# Shaping a minibinder against the L18 ribosomal protein Heart Stopper

Target, Heart Stopper from Solanum subgen. Lycopersicon (possibly one domain of it): MEPFTLDVFISKRFVSASITHRVTCKQVAVVGTNFKDIKAVLKSRSDIPACLSVGQILSDRAREADVYNASYTPRDRDKFVGKIRVVVQSLIDNGIDIKVYLD

Starting binder, 75 residues: SEKEELVFALIFSILRYLRIKAKEKGLSKKEARILAKGFYEQALNFFKEGIEDLDEEDLYDIADHIREQIKRHFN

Modelled complex:
Amino acid sequence: MEPFTLDVFISKRFVSASITHRVTCKQVAVVGTNFKDIKAVLKSRSDIPACLSVGQILSDRAREADVYNASYTPRDRDKFVGKIRVVVQSLIDNGIDIKVYLD
Amino acid sequence: SEKEELVFALIFSILRYLRIKAKEKGLSKKEARILAKGFYEQALNFFKEGIEDLDEEDLYDIADHIREQIKRHFN
Repeated sequence: MEPFTLDVFISKRFVSASITHRVTCKQVAVVGTNFKDIKAVLKSRSDIPACLSVGQILSDRAREADVYNASYTPRDRDKFVGKIRVVVQSLIDNGIDIKVYLD
Repeated sequence: SEKEELVFALIFSILRYLRIKAKEKGLSKKEARILAKGFYEQALNFFKEGIEDLDEEDLYDIADHIREQIKRHFN
């Protein structure tokens, strides 16, 4: 079981993703399109390009924290499709190994 | 402001939920405090960044998400 987990939150207004330590639940890397520094550089906050950007930025922040892999398990009400899949794939494409646990 | 008061109430509700779950699972006081710090920091990152752009529905959605993360932690 990986020591870090990926959390993805998507709303009508913003996308947020974080990598947390599984035991302590401390966030070691976090990005949200609602953050002041992110709002200043992104054109949009909750569409597909925003999801791609979240993955790109989170990958950089994870590496800064010396984290190169994490596990992801969708919430019961979420499916591994759409915007969530884009965020996860963007992290993978940018070098963070995400192991997805379905069901 | 009213929005800030709601955020404080939601954070307290989240931390109360965590304490109840930690007690049910028999965590020590030290273990519960570590988790409380972790989830408090998660809540701050959601609520304090960009609070101006969040409406009431967003605040409740965030709180529900964090409670779900707590529930899953104790799965």

The site centres on target strands carrying D7 and the aromatic F9 and F14. Around them lie loops bearing V23 to Q27, N34 and F35, and basic residues including K12, R13, K39, R45 and R75. The binder meets this surface with helices 2 and 3 and the loop between them. All structures and outcomes here are model predictions, not experimental results. Each round edits the current lead, initially the starting binder.

## The binder's helices and the target's strands

What does F8I do to predicted binding?

It leaves it essentially unaltered, and the edit is not kept. Position 8 lies in binder helix 1, where neither phenylalanine nor isoleucine makes steady contact with the target.

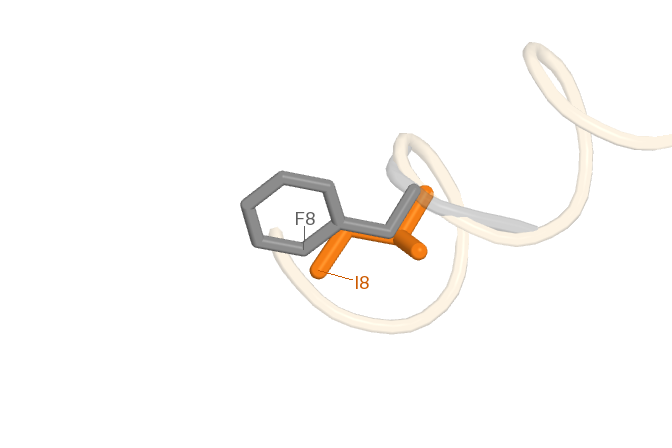
F8I, with no target residue near enough to draw; close-ups show old side chains in gray, new ones in orange and target residues in blue. Here and below, any dashes link polar atoms that lie close in one sampled model; the text counts only contacts that most of the models share.

Does F46R improve on the current lead?

No, predicted binding declines. In helix 2, the binder's F46 rests against target F9 and F14. Arginine instead forms a salt bridge with target D7 and a hydrogen bond to target S18. A charged group probably suits this aromatic patch poorly, even when it finds polar partners nearby.

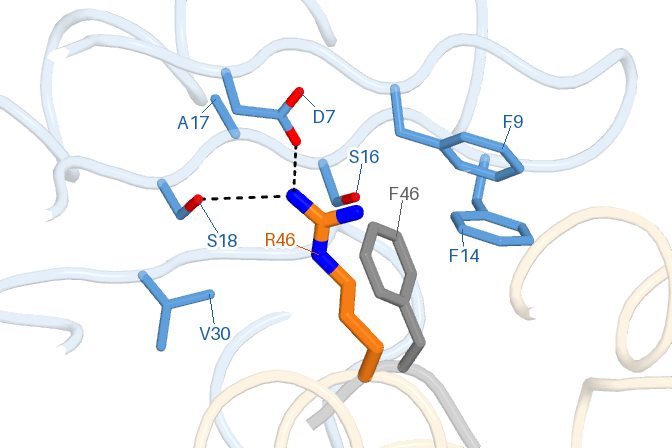
F46R with target D7, F9, F14 and S18.

Is H65V one to keep or cut?

Cut; predicted binding worsens sharply. The binder's H65, in helix 3, hydrogen-bonds to target D7 and R75 and lies against both, as well as target F9. With valine, the complex cannot be modelled confidently. A short, nonpolar side chain presumably cannot replace a ring that both packs and hydrogen-bonds.

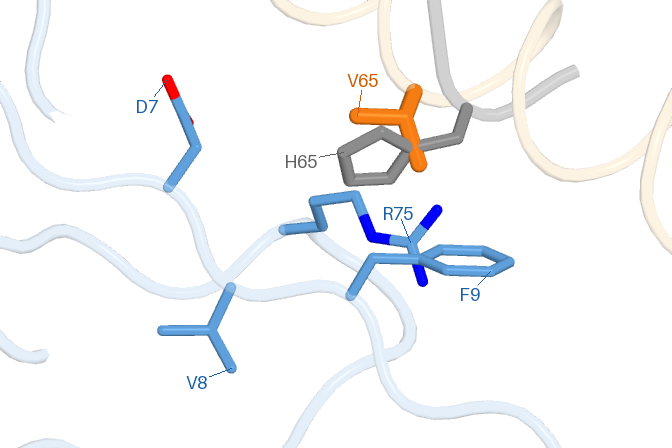
H65V with target D7, F9 and R75.

Does I34D+D61N+R72E deserve priority?

No, predicted binding falls steeply. Aspartate at binder position 34 gives up most of isoleucine's contact with target T24, while position 61 only grazes target F9 either way. The binder's E72 trades a hydrogen bond to the target T73 backbone for a salt bridge with target R75, against which binder H65 stops packing. No single edit can be blamed.

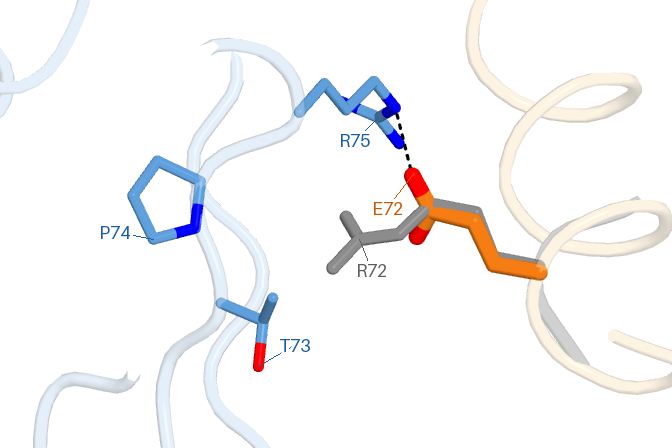
R72E with target T73, P74 and R75.

Where does A9R+F46G+E49N rank against the current lead?

About level in the predictions, so the lead stays. Binder position 9 stays off the interface, and N49 retains the loop's contacts with target N34 and F35. Glycine at 46 loses the packing on target F9 and F14, and binder I62 also leaves F14. The contacts do not explain why this costs so little.

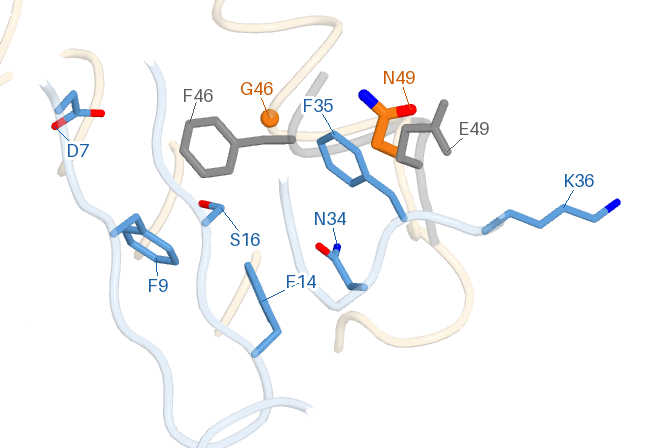
F46G and E49N with target F9, F14, N34 and F35.

## The target's basic rim

Is D53L expected to increase affinity?

No, a decrease is expected. D53, in the binder's loop, forms salt bridges with target K39 and R45. Leucine still touches both but cannot offset their positive charge, which likely accounts for the decline.

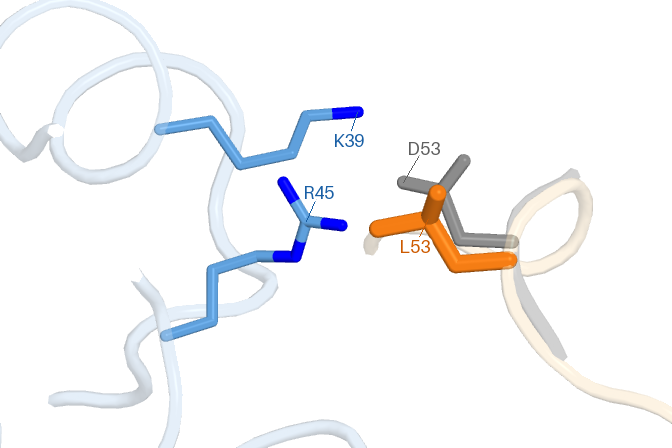
D53L with target K39 and R45.

How does E41D+E68D+Q69L affect predicted binding?

It enhances it, and this design becomes the current lead. Binder position 41 remains marginal. In helix 3, E68 only brushes target R75, whereas the shorter D68 packs against it and forms a salt bridge. L69 lies against target D7 as glutamine did. Binder D61 also settles onto target F9, while binder R72 loses its packing on target T73. The new charge pair is a plausible cause, but it is not tested alone.

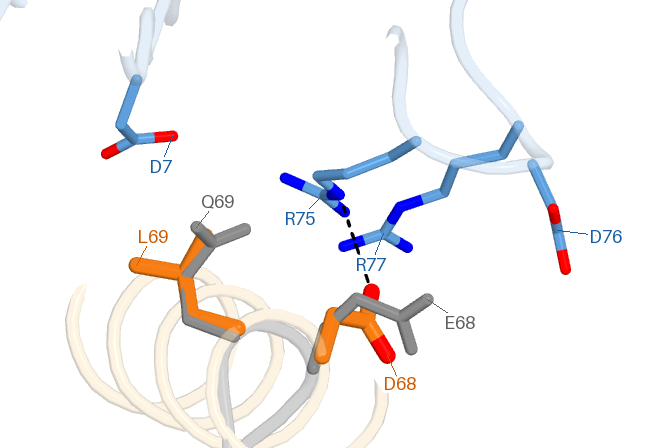
E68D and Q69L with target D7, R75 and R77.

## Helix 2 and the adjoining loop

Does A36E+F46A+E49N bind better than the current lead?

No, predicted binding drops. Binder position 36 has no steady contact before or after. Alanine at 46 no longer reaches target F9 and F14, and N49 hydrogen-bonds to target N34 instead of the target K36 backbone. Binder D61 also leaves target F9. Since glycine at 46 was tolerated in another combination, lost bulk is an incomplete explanation.

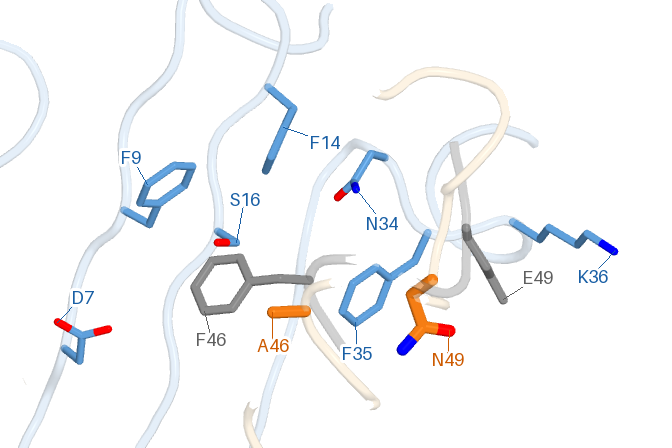
F46A and E49N with target F9, F14, N34, F35 and K36.

Should L35A+F46V+E49D be kept?

No; predicted binding is much worse. Alanine at binder position 35 loses nearly all of leucine's packing on target T24 and C25, and binder F39 and Q42 let go of C25 too. V46 misses the aromatic pair. D49 keeps its contacts but sits near target D37, another negative charge. Any of these could contribute.

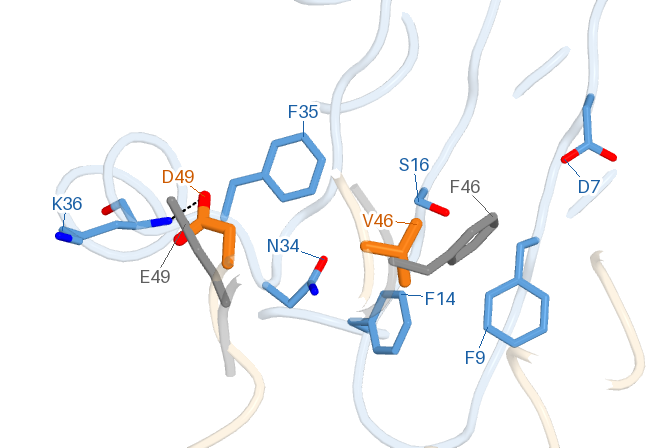
F46V and E49D with target F9, F14, F35 and K36.

Is F46W worth prioritizing?

No, predicted binding falls a long way. Tryptophan touches target F9 and S16 but loses target F14. In helix 3, binder D58, D61 and I62 lose their packing on target R13, F9 and F14, respectively. The larger ring seems to crowd the patch and unsettle its neighbours.

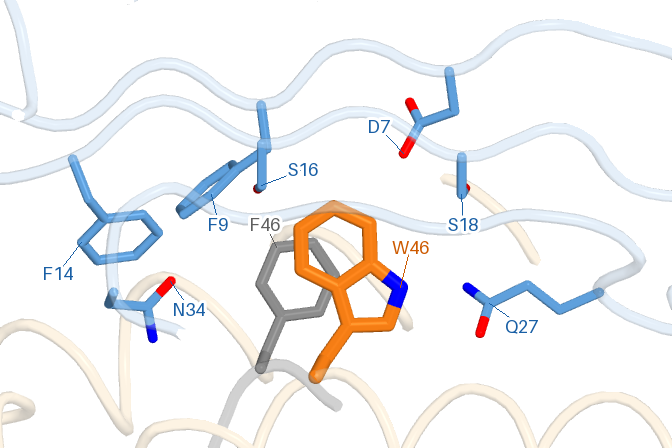
F46W with target F9, F14 and S16.

How should Q42R+E49R+R72E be ranked?

Below the current lead in predicted binding. Binder R42 packs against target T20 and Q27 but loses glutamine's hydrogen bond to the target C25 backbone. R49 pairs with target D37 yet approaches the like-charged target R61. E72 again swaps target T73 for R75, and binder F46 slips off target F14. The new salt bridges apparently fail to cover the losses.

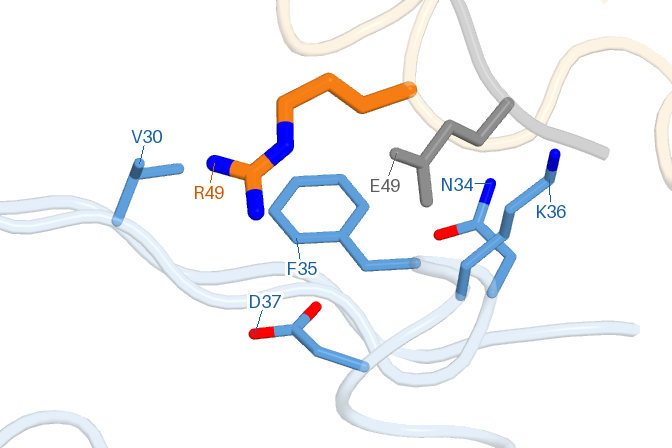
E49R with target F35, K36 and D37.

Should F47L raise affinity?

No real change is expected, and the lead stands. Although next to position 46 in helix 2, neither side chain at 47 steadily touches the target. Nearby contacts shift, with binder K48 meeting target F35 and binder D53 losing its salt bridge to target K39, to little net effect.

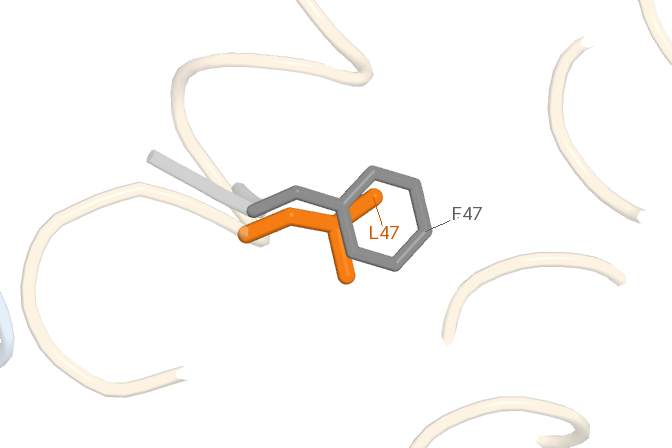
F47L, with no target residue near enough to draw.

What is the predicted consequence of E52Y?

Binding is about the same, so the edit is left behind. The binder loop's E52 only skims target K39, and tyrosine finds no steady partner. Binder D53 again loses its bridge to K39, suggesting that this particular pairing is dispensable.

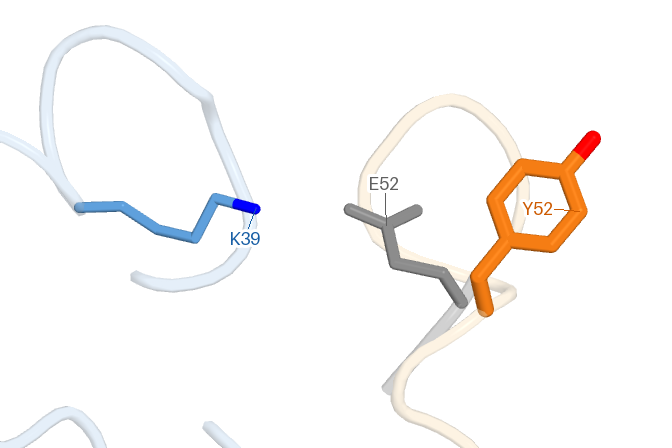
E52Y with target K39.

## Helices 2 and 3 across the site

Does F46H+L69I+R72K improve on the current lead?

No, predicted binding declines sharply. Histidine at binder position 46 leaves target F9 and F14 and just brushes target S16. I69 still lies against target D7, and K72 keeps the hydrogen bond to target T73, but binder H73 loses target R22 and V23. The polar ring at 46 is a reasonable suspect, though it is not isolated.

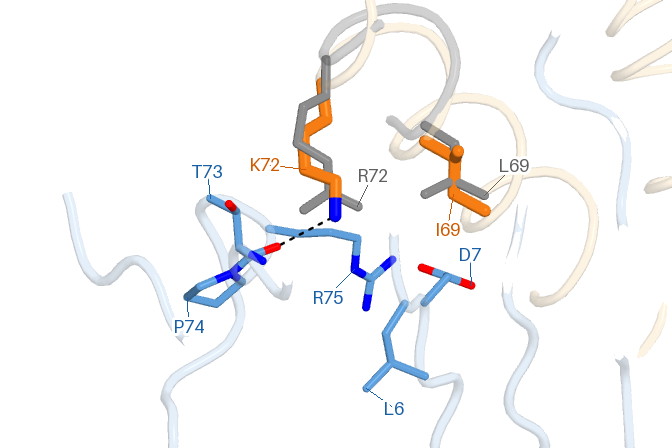
L69I and R72K with target D7, T73 and R75.

What is the call on Q42I+F46H+D64S?

Cut; predicted binding is far worse. Binder I42 stays against target Q27, but its side chain cannot hydrogen-bond to the target C25 backbone. H46 touches target F9 without F14, which binder I62 also loses. S64 gains a hydrogen bond to target R77, apparently too little to compensate.

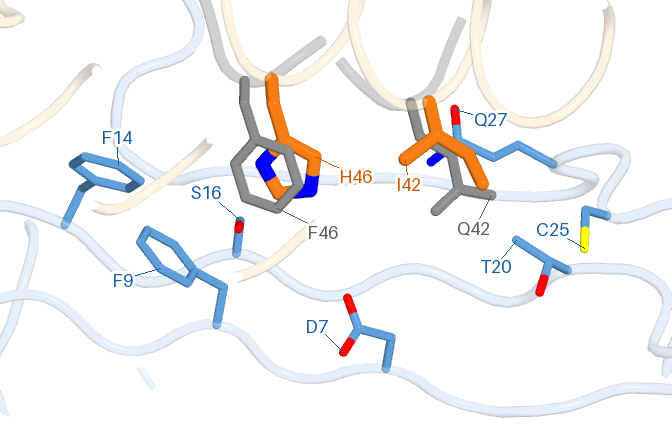
Q42I and F46H with target F9, F14, C25 and Q27.

Should F39M+D58F+L69V be high on the list to make?

No, predicted binding drops heavily. Binder M39 preserves the contact with target C25. F58 spreads across target F9, S11, R13 and F14 but sacrifices aspartate's salt bridge with R13, while the shorter V69 hardly reaches target D7. Broader packing may be a poor trade for charge pairing, although these edits cannot be separated.

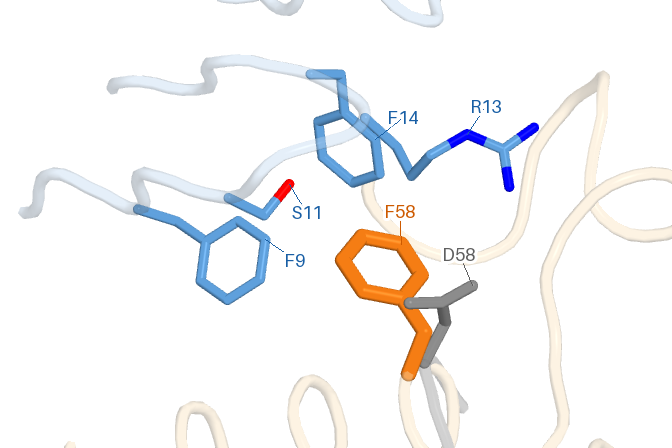
D58F with target F9, S11, R13 and F14.

Where does I34L+E52K+R72K place?

Below the current lead, by prediction. Binder L34 mostly loses target T24, K52 has no steady contact, and K72 retains the hydrogen bond to target T73. Looser packing may matter, as may an added positive charge near the target's basic rim.

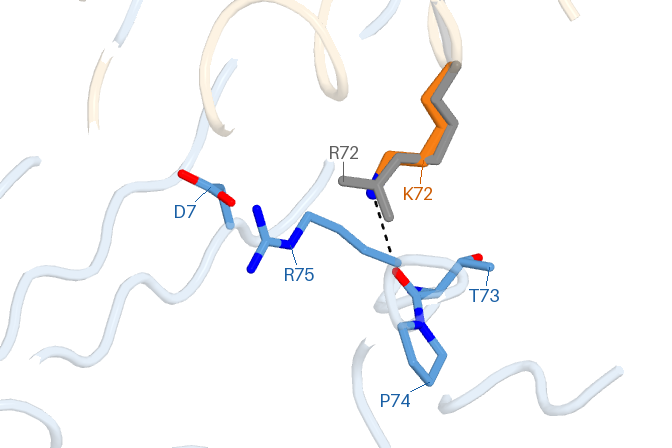
R72K with target T73, P74 and R75.

Is N45D+E52R+D53Y expected to strengthen binding?

No, it is expected to weaken it. Binder D45 keeps its contacts with target Q27 and F35 and adds a backbone hydrogen bond to target N34. R52 finds no partner, and Y53 gives up the salt bridge with target K39, only grazing target R13. As with D53L, removing negative charge from this loop is a plausible cause.

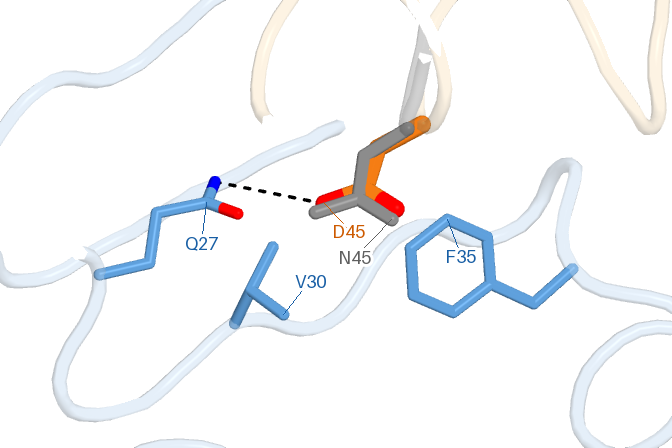
N45D with target Q27, V30 and F35.

What does F46L mean for predicted binding?

Binding is enhanced, and this becomes the current lead. Leucine packs against target F9 and F14, as phenylalanine did. Binder N45 and D53 gain backbone hydrogen bonds to target N34 and R13, and binder K48 meets target F35, while binder D53 loses target K39 and binder H73 loses target R22 and V23. Similar gains accompanied the neutral F47L, so they are unlikely to be the whole explanation. A smaller, flexible hydrophobic side chain may simply fit the aromatic pair better.

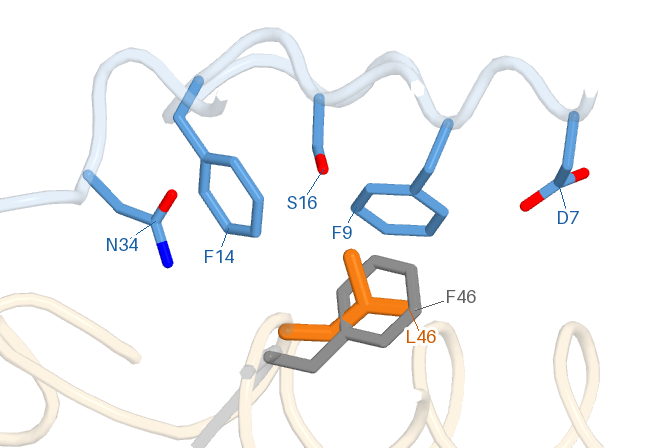
F46L with target F9, F14, S16 and N34.

## The whole interface

The best design carries E41D+F46L+E68D+Q69L. It is predicted to bind far better than the starting binder, with a confidently modelled interface.

Its sequence: SEKEELVFALIFSILRYLRIKAKEKGLSKKEARILAKGFYDQALNLFKEGIEDLDEEDLYDIADHIRDLIKRHFN

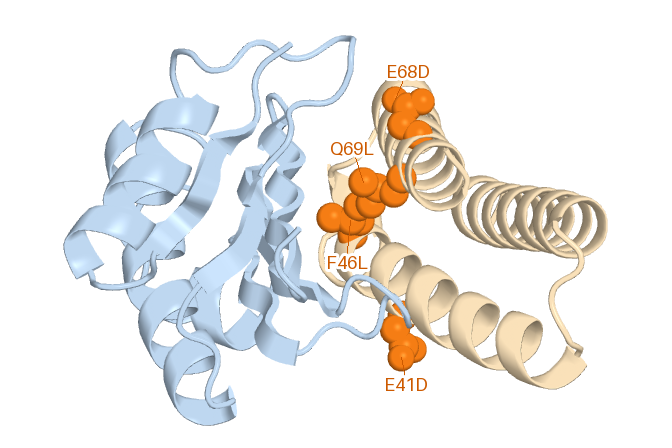
The whole final complex, with the target in pale blue, the binder in pale orange and side chains that differ from the start as orange spheres.

At the centre, the predictions favor leucine at binder position 46, sharing target F9 and F14 with binder I62. Arginine and tryptophan each do worse than phenylalanine there. Histidine, valine and alanine appear only in losing combinations, while glycine's neutral combination remains unexplained. Binder position 65 favors histidine over valine, probably because it both packs and hydrogen-bonds between target D7 and R75.

Along the basic rim, the predictions favor acidic binder residues: D53 facing target R45, D55 and D58 facing target R13, and D68 facing target R75 and R77. Only position 53 is tested alone. Evidence from combined edits also supports keeping binder I34 and L35 as hydrophobic partners for the target's T24 and C25 loop, Q42 as a hydrogen-bond donor to that loop, and L69 against target D7. Binder positions 8, 47 and 52 tolerate the single edits tried.

The changes to avoid are extra bulk or charge at the aromatic centre, loss of the histidine, and hydrophobic replacements for the rim's aspartates. A new salt bridge alone is no assurance of better predicted binding when it displaces packing or hydrogen bonds already in place.